# A minibinder against a bacterial macro domain

The target was a bacterial macro domain-containing protein.

Target sequence: MITYTQGNLLADKAEALVNTVNCVGVMGKGIALAFREAFPLNYKLYRAACAAGEVQPGKLFIVSDFNLFYGQKRIINFPTKTDWRKPSQYEYVESGLKALVGHLNANPVATLALPALGCGNGGLNWERVKEMIESQLGDLPAAISVYEPA

Starting binder sequence: DKKGKILFIKYNYLKEHREAVKEEIDDFEEKLKTGKASPTTEKKLEAAKKVYKMVEKQIAEIEKDEAFRKYYKKHKDTDVTKEIIKYAKDFPLR

The two are predicted to dock like this:
Amino acid sequence: MITYTQGNLLADKAEALVNTVNCVGVMGKGIALAFREAFPLNYKLYRAACAAGEVQPGKLFIVSDFNLFYGQKRIINFPTKTDWRKPSQYEYVESGLKALVGHLNANPVATLALPALGCGNGGLNWERVKEMIESQLGDLPAAISVYEPA
Amino acid sequence: DKKGKILFIKYNYLKEHREAVKEEIDDFEEKLKTGKASPTTEKKLEAAKKVYKMVEKQIAEIEKDEAFRKYYKKHKDTDVTKEIIKYAKDFPLR
Repeated sequence: MITYTQGNLLADKAEALVNTVNCVGVMGKGIALAFREAFPLNYKLYRAACAAGEVQPGKLFIVSDFNLFYGQKRIINFPTKTDWRKPSQYEYVESGLKALVGHLNANPVATLALPALGCGNGGLNWERVKEMIESQLGDLPAAISVYEPA
Repeated sequence: DKKGKILFIKYNYLKEHREAVKEEIDDFEEKLKTGKASPTTEKKLEAAKKVYKMVEKQIAEIEKDEAFRKYYKKHKDTDVTKEIIKYAKDFPLR
């Protein structure tokens, strides 16, 4: 079931949190910077994975990390850009959502928090991305909280 | 044997975590020293130091385990980055 909300995604009680990332290893602004500060192991391993060429559109990078205030989380780093200087593309969101469905089917969670993929600094249209999210994630058993653009 | 390998993977996961948390501590301390701190920087620093201590305790417990020590002797230079990523959900901080 998908529920729409606003606020601080990192404070969500969900078992899994989705972070939007580029493929070059920078978490410099927006929600990615908040993830960098809250989940330093995730950031360290994400940088290593980017340097190894293992972070690409359609390939999620997933780790467990811990924050004293937010707890233990499955962090799903979802590439929406190839480079932080370039815009997001709908095809990156589409392929990433397919990979996310595959991951969640193989590794279920009860609850998931998801941002407006590619819509902030990435420039994608929210209403179109919202339709993509509903189309691909709508039938999953997990309770999914989608954080709308501010 | 299996126990030793699992502990070796967890040990390396914890060392990566410790290093990442240490970098975060250093960044927060630099912000406090240079006047670049936000209202939450001190609370975040305090929390990071608690996580650092928790990770240190878990590392110390693994270093005492005989199955770990035996496996470590043979495999100490083995790169387990892929295994850390694959199994990280099984190593929650306690």

Every structure and outcome here came from computational prediction, and none was measured in an assay.

## Helix 1 and the C-terminal loop

The first step, A to G at position 20 in the binder's helix 1, produced a large predicted loss. The alanine had rested against target P40 and K44, whereas the glycine variant could not be placed on the target with confidence. Glycine removes the methyl group and makes a helix more flexible, and either effect may have contributed. The starting design remained the parent.

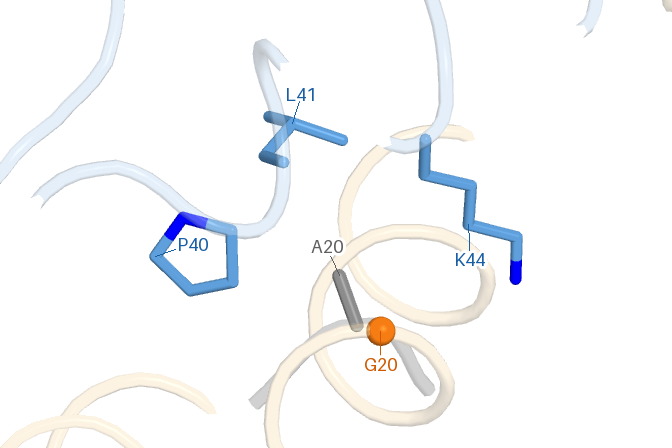
A to G at binder position 20, with the old side chain in gray, the new residue in orange and target P40, L41 and K44 in blue. Here and below, any dashes link polar atoms that lie close in one sampled model; some don't hold up in repeat predictions, and the text doesn't count them.

K to D at position 89, in the binder's C-terminal loop, gave a predicted gain. The lysine had only grazed target S64, while the aspartate lay against target R74 and formed a salt bridge with it. Replacing a positive charge with a negative one near an arginine plausibly accounted for the improvement. This variant became the parent.

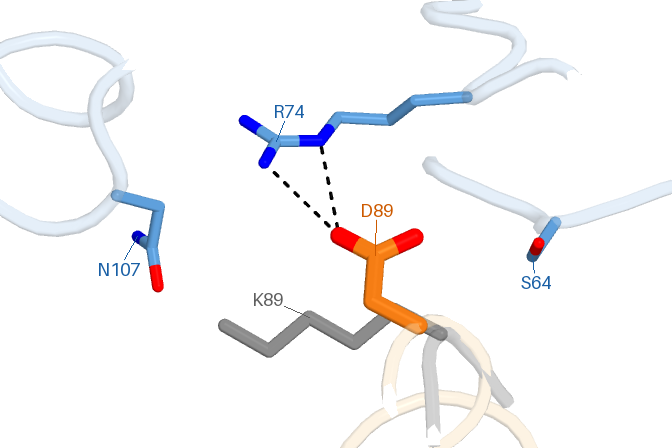
K to D at binder position 89, beside target S64, R74 and N107.

Back in helix 1, F to L at position 28 led to a large predicted loss and was discarded. The phenylalanine had made only marginal contact with target E37, so the contacts did not explain why the leucine variant lacked a reliable binding pose. The ring may have supported the binder's own fold.

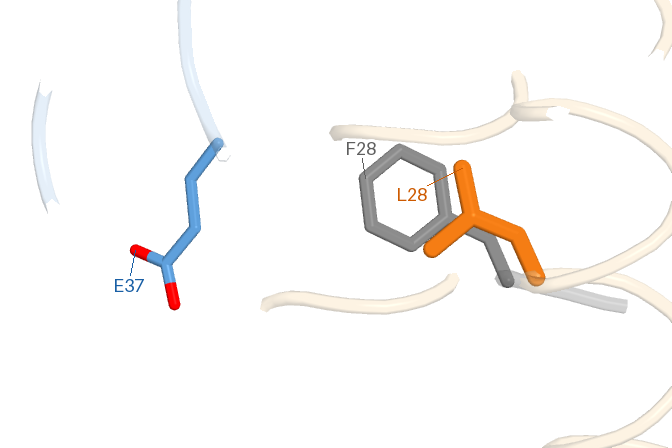
F to L at binder position 28, near target E37.

## Around target E37 and P40

The next step combined K to L at position 44 in helix 2 with F to M at position 91 in the loop, for a large predicted loss. Binder K44 had formed a salt bridge with target E37; the uncharged leucine merely brushed target E37 and F69. Binder position 91 stayed in faint contact with target Q72. The missing charge pair was a plausible cause, but neither edit was tested alone, and neither was kept.

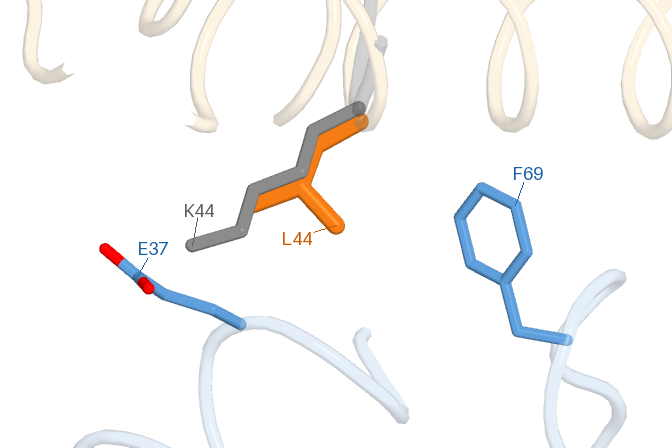
K to L at binder position 44, with target E37 and F69.

A predicted loss followed E to D at position 24 in helix 1, leaving the parent unchanged. Both acids sat against target P40, so the contacts offered no clear explanation. Aspartate keeps the charge but has a shorter reach and is less suited to a helix, which may have mattered here.

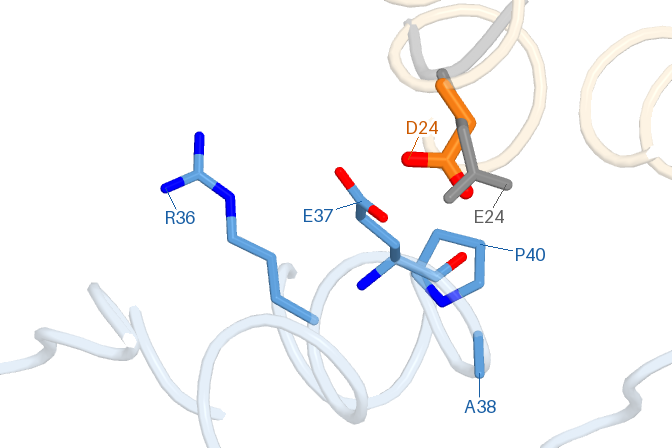
E to D at binder position 24, alongside target R36, E37, A38 and P40.

## Helix 4 and target F61

I to L at position 85 in helix 4 brought a predicted gain and was carried forward. Both side chains lay against target F61, but other contacts shifted. Binder D89 gained a hydrogen bond to target S64 as binder A88 lost its packing there, and binder H17 exchanged its hydrogen bond to target D65 for a packing contact. Leucine is the same size as isoleucine but branches farther from the backbone, so it may have seated the helix better on this hydrophobic patch.

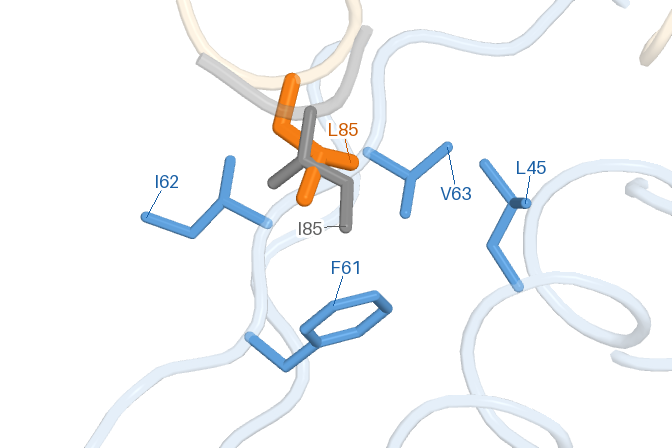
I to L at binder position 85, among target L45, F61, I62 and V63.

## Polar side chains of helix 1 and the loop

With H to F at position 17 in helix 1, the result was a large predicted loss. The parent's histidine had touched target L41 and D65, and no dependable complex emerged for the variant. Phenylalanine is bulkier and has no ring nitrogens for hydrogen bonding, which probably made it a poor neighbor for the target's aspartate. The histidine stayed.

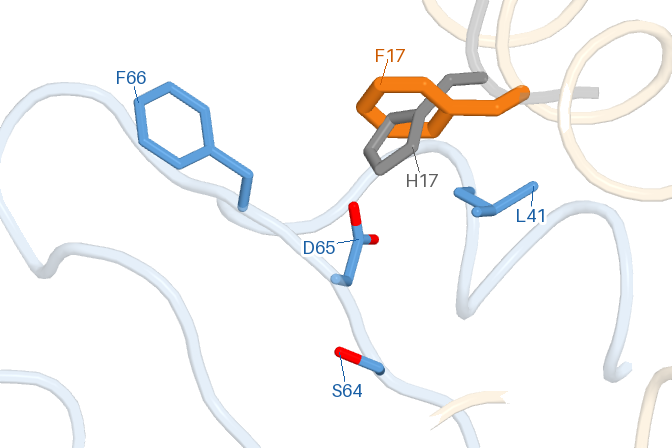
H to F at binder position 17, facing target L41, S64, D65 and F66.

E to Q at position 16 and E to I at position 23, made together in helix 1, caused a large predicted loss. Binder E16 had formed a salt bridge with target K44, and binder E23 another with target R47. With both charges removed, the binder's placement became uncertain. This suggested that the basic stretch of the target helix favored acidic partners, although the share of each edit was unknown. Both glutamates were retained.

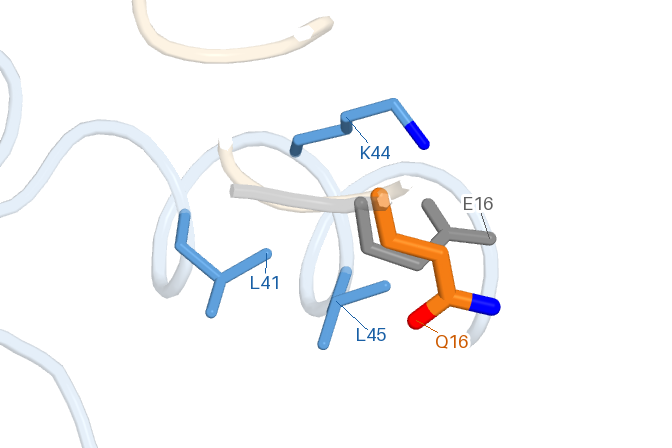
E to Q at binder position 16, laid onto the parent's pose near target L41, K44 and L45.

Pairing E to K at position 24 in helix 1 with D to K at position 90 in the loop yielded a predicted gain. Binder E24 had lain against target P40 and the like-charged E37; the lysine kept the proline contact and formed a salt bridge with that glutamate. Binder D90 had lacked a consistent partner, whereas K90 donated a hydrogen bond to target N107.

Elsewhere, binder Y13 and E16 gained packing against target L45, and E16 also against target K44. Binder Y13 lost a hydrogen bond to target Q72, while binder H17 and A20 lost packing against target D65 and L41, respectively. Either new lysine could have driven the improvement, and both passed into the new parent.

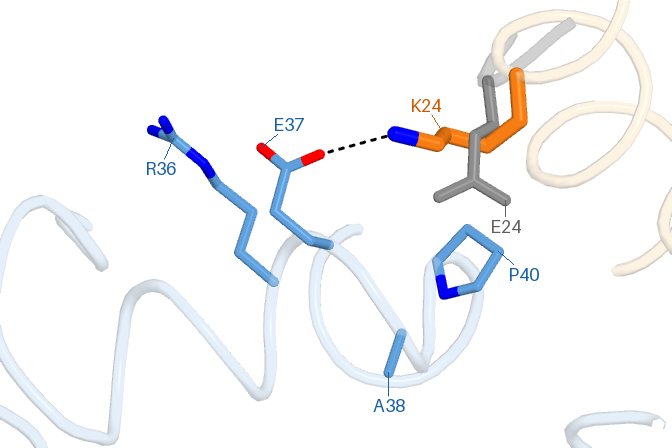
E to K at binder position 24, alongside target R36, E37, A38 and P40.

## The target strand from I62 to F66

V to F at position 51 in helix 2 resulted in a large predicted loss and was dropped. The valine had nestled against target F66, but the variant had no trustworthy docked arrangement. Although two aromatic rings can pair well, this site probably lacked room for a second one.

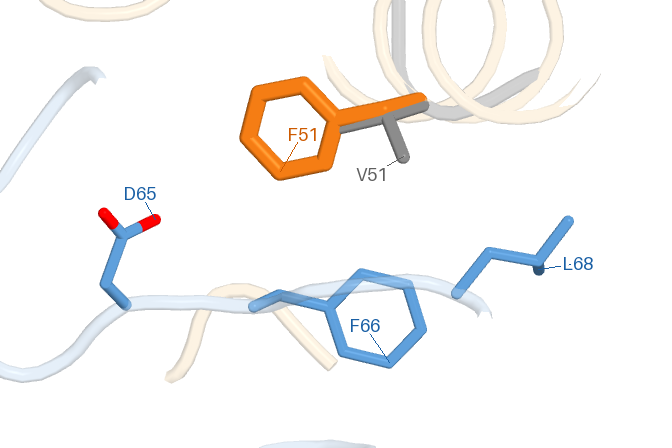
V to F at binder position 51, superimposed on the parent's pose with target D65, F66 and L68.

At the binder's C terminus, R to H at position 94 left the prediction essentially unchanged. Both residues hydrogen-bonded to target Q72 through their own backbone, which likely explained why the side chain mattered little. The parent kept its arginine.

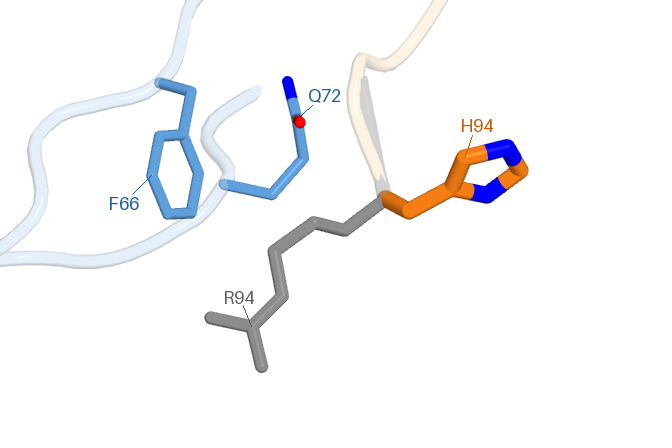
R to H at binder position 94, near target F66 and Q72.

D to K at position 89 restored the starting residue in the loop and gave a large predicted loss. By this stage, the parent's D89 was modelled against target I62 and V63, with a backbone-to-backbone hydrogen bond to I62. The lysine variant could not be positioned reliably. Lysine has the same backbone groups, so its charge or length presumably disfavored this loop arrangement. The aspartate stayed, consistent with the earlier comparison at this position.

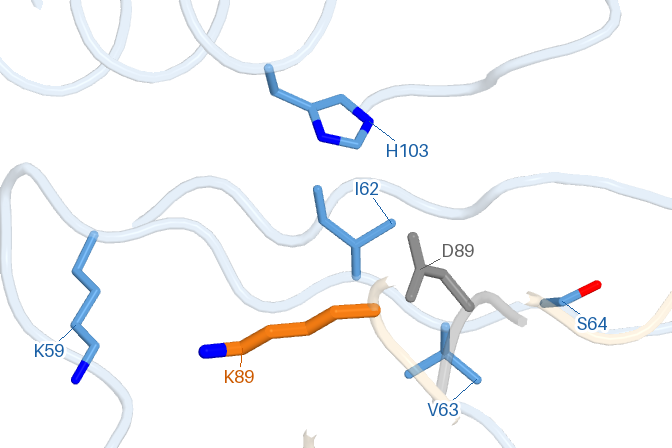
D to K at binder position 89, laid onto the parent's pose with target K59, I62, V63, S64 and H103.

The step that joined V to Y at position 51 with A to Y at position 88 ended in a large predicted loss. In the parent, V51 of helix 2 met target F66, while A88 of the loop touched target V63 and shared a backbone hydrogen bond with target S64. No convincing pose was found with the two tyrosines, and neither was adopted. Crowding at position 51 would fit the earlier phenylalanine result, leaving the effect at position 88 unresolved.

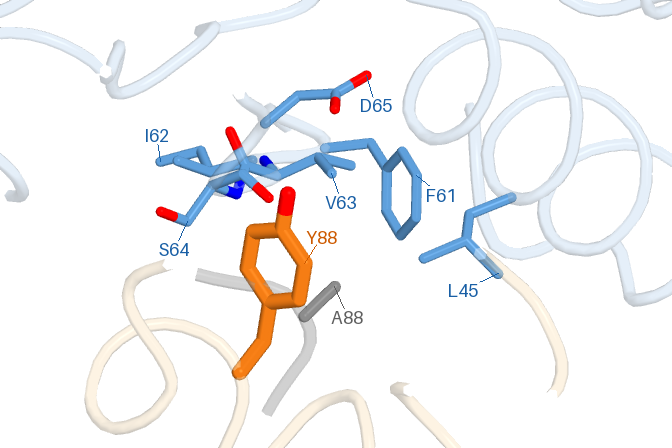
A to Y at binder position 88, overlaid on the parent's pose beside target L45 and F61 through D65.

## Contacts with target P40, F66 and I62

A to S at position 20 in helix 1 incurred a large predicted loss. The alanine's methyl group had fitted against target P40 and K44, and with serine the binding mode was uncertain. A hydroxyl may have been poorly accommodated between the proline ring and the lysine's hydrocarbon chain. Serine and glycine also both favor helices less than alanine, which remained in the parent.

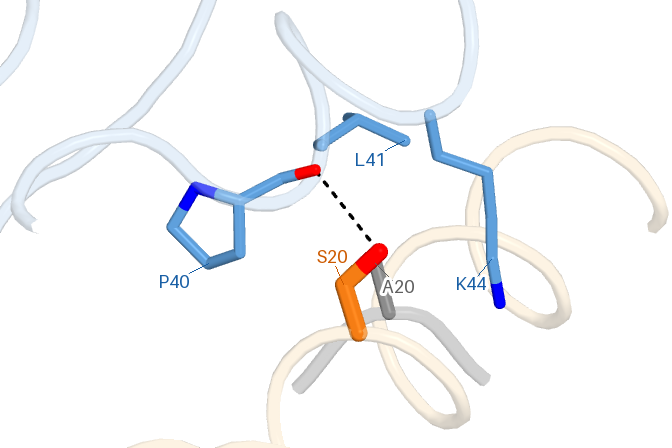
A to S at binder position 20, facing target P40, L41 and K44.

In helix 2, M to N at position 54 produced a large predicted loss and was set aside. The methionine had leaned on target F66, whereas the asparagine variant gave no credible complex. A short, polar amide was probably a poor substitute for a flexible, nonpolar chain against that ring.

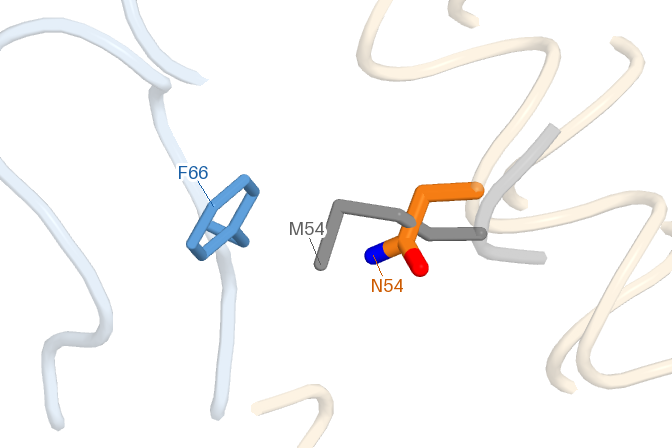
M to N at binder position 54, next to target F66.

K to Y at position 24 in helix 1, together with M to W at position 54 in helix 2, brought a large predicted loss. The tyrosine lay against target E37 and P40 and hydrogen-bonded to the backbone of target R36, but the salt bridge to E37 was gone. The tryptophan made no lasting contact with the target, giving up methionine's hold on F66. Binder E16, A47 and D89 also lost packing against target L45, F69 and V63, respectively. Either edit could have been responsible, and the parent stood.

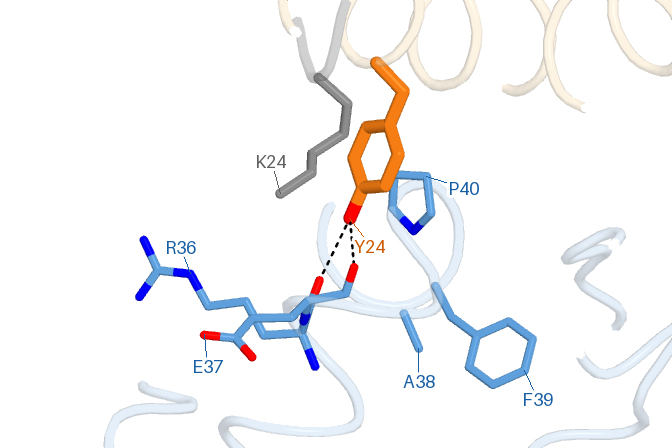
K to Y at binder position 24, with target R36 through P40.

For D to I at position 89 in the loop, the outcome was a large predicted loss. The isoleucine rested on target R74 and N107, abandoning aspartate's backbone hydrogen bond to target I62 and its packing against I62 and V63. Binder Y13, I84 and L85 all lost contact with target L45. Binder A20 regained target L41, and binder E23 formed a salt bridge with target R47, but these apparently did not compensate. The branched, nonpolar residue may have drawn the loop off the target strand, and it was not kept.

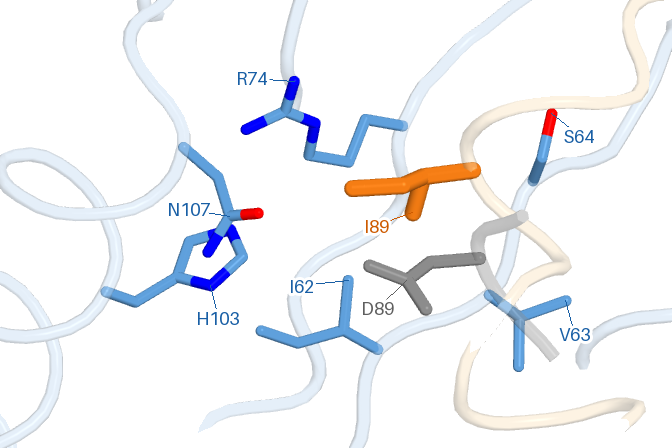
D to I at binder position 89, among target I62, V63, S64, R74, H103 and N107.

## The interface as a whole

The best design was the last parent: DKKGKILFIKYNYLKEHREAVKEKIDDFEEKLKTGKASPTTEKKLEAAKKVYKMVEKQIAEIEKDEAFRKYYKKHKDTDVTKEILKYADKFPLR

It carried E to K at position 24, I to L at position 85, K to D at position 89 and D to K at position 90. Together these gave a large predicted gain over the start and a confidently modelled interface.

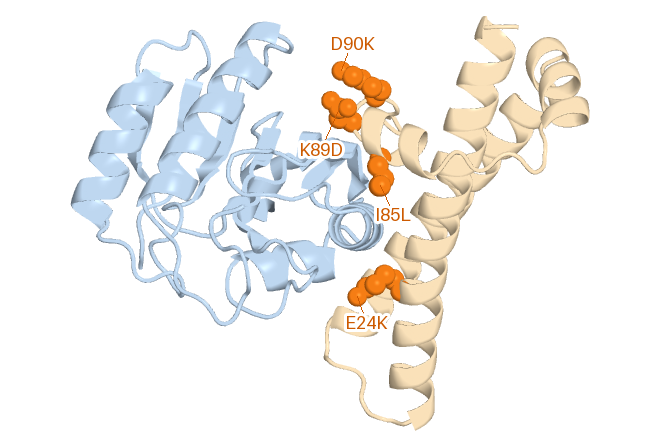
The final complex, with the target in pale blue, the binder in pale orange and side chains that differ from the start as orange spheres.

Along the target helix, the predictions favored matched charges around a close nonpolar contact. Binder E16 and E19 paired with target K44, and binder K24 with target E37, although that lysine was tested only alongside K90. Between them, the small binder A20 fitted against target P40 and K44. Binder Y13 and H17 covered target L41 and hydrogen-bonded to the target's S64 backbone and D65, respectively.

On the target's hydrophobic patches, the favored side chains were nonpolar and nonaromatic: binder V51 and M54 on target F66, joined by L93, and binder L85 on target L45, A48, A49 and F61. In the loop, binder A88 and D89 paired their backbones with the target strand, while binder K90 reached target N107. Aspartate was preferred at position 89 over both lysine and isoleucine, whereas position 94 tolerated histidine.

The predictions argued against glycine or serine at binder position 20, phenylalanine at 17 or 51, aspartate at 24, asparagine at 54 and neutralizing E16 and E23 together. They also favored keeping binder F28 over leucine, even though it scarcely met the target.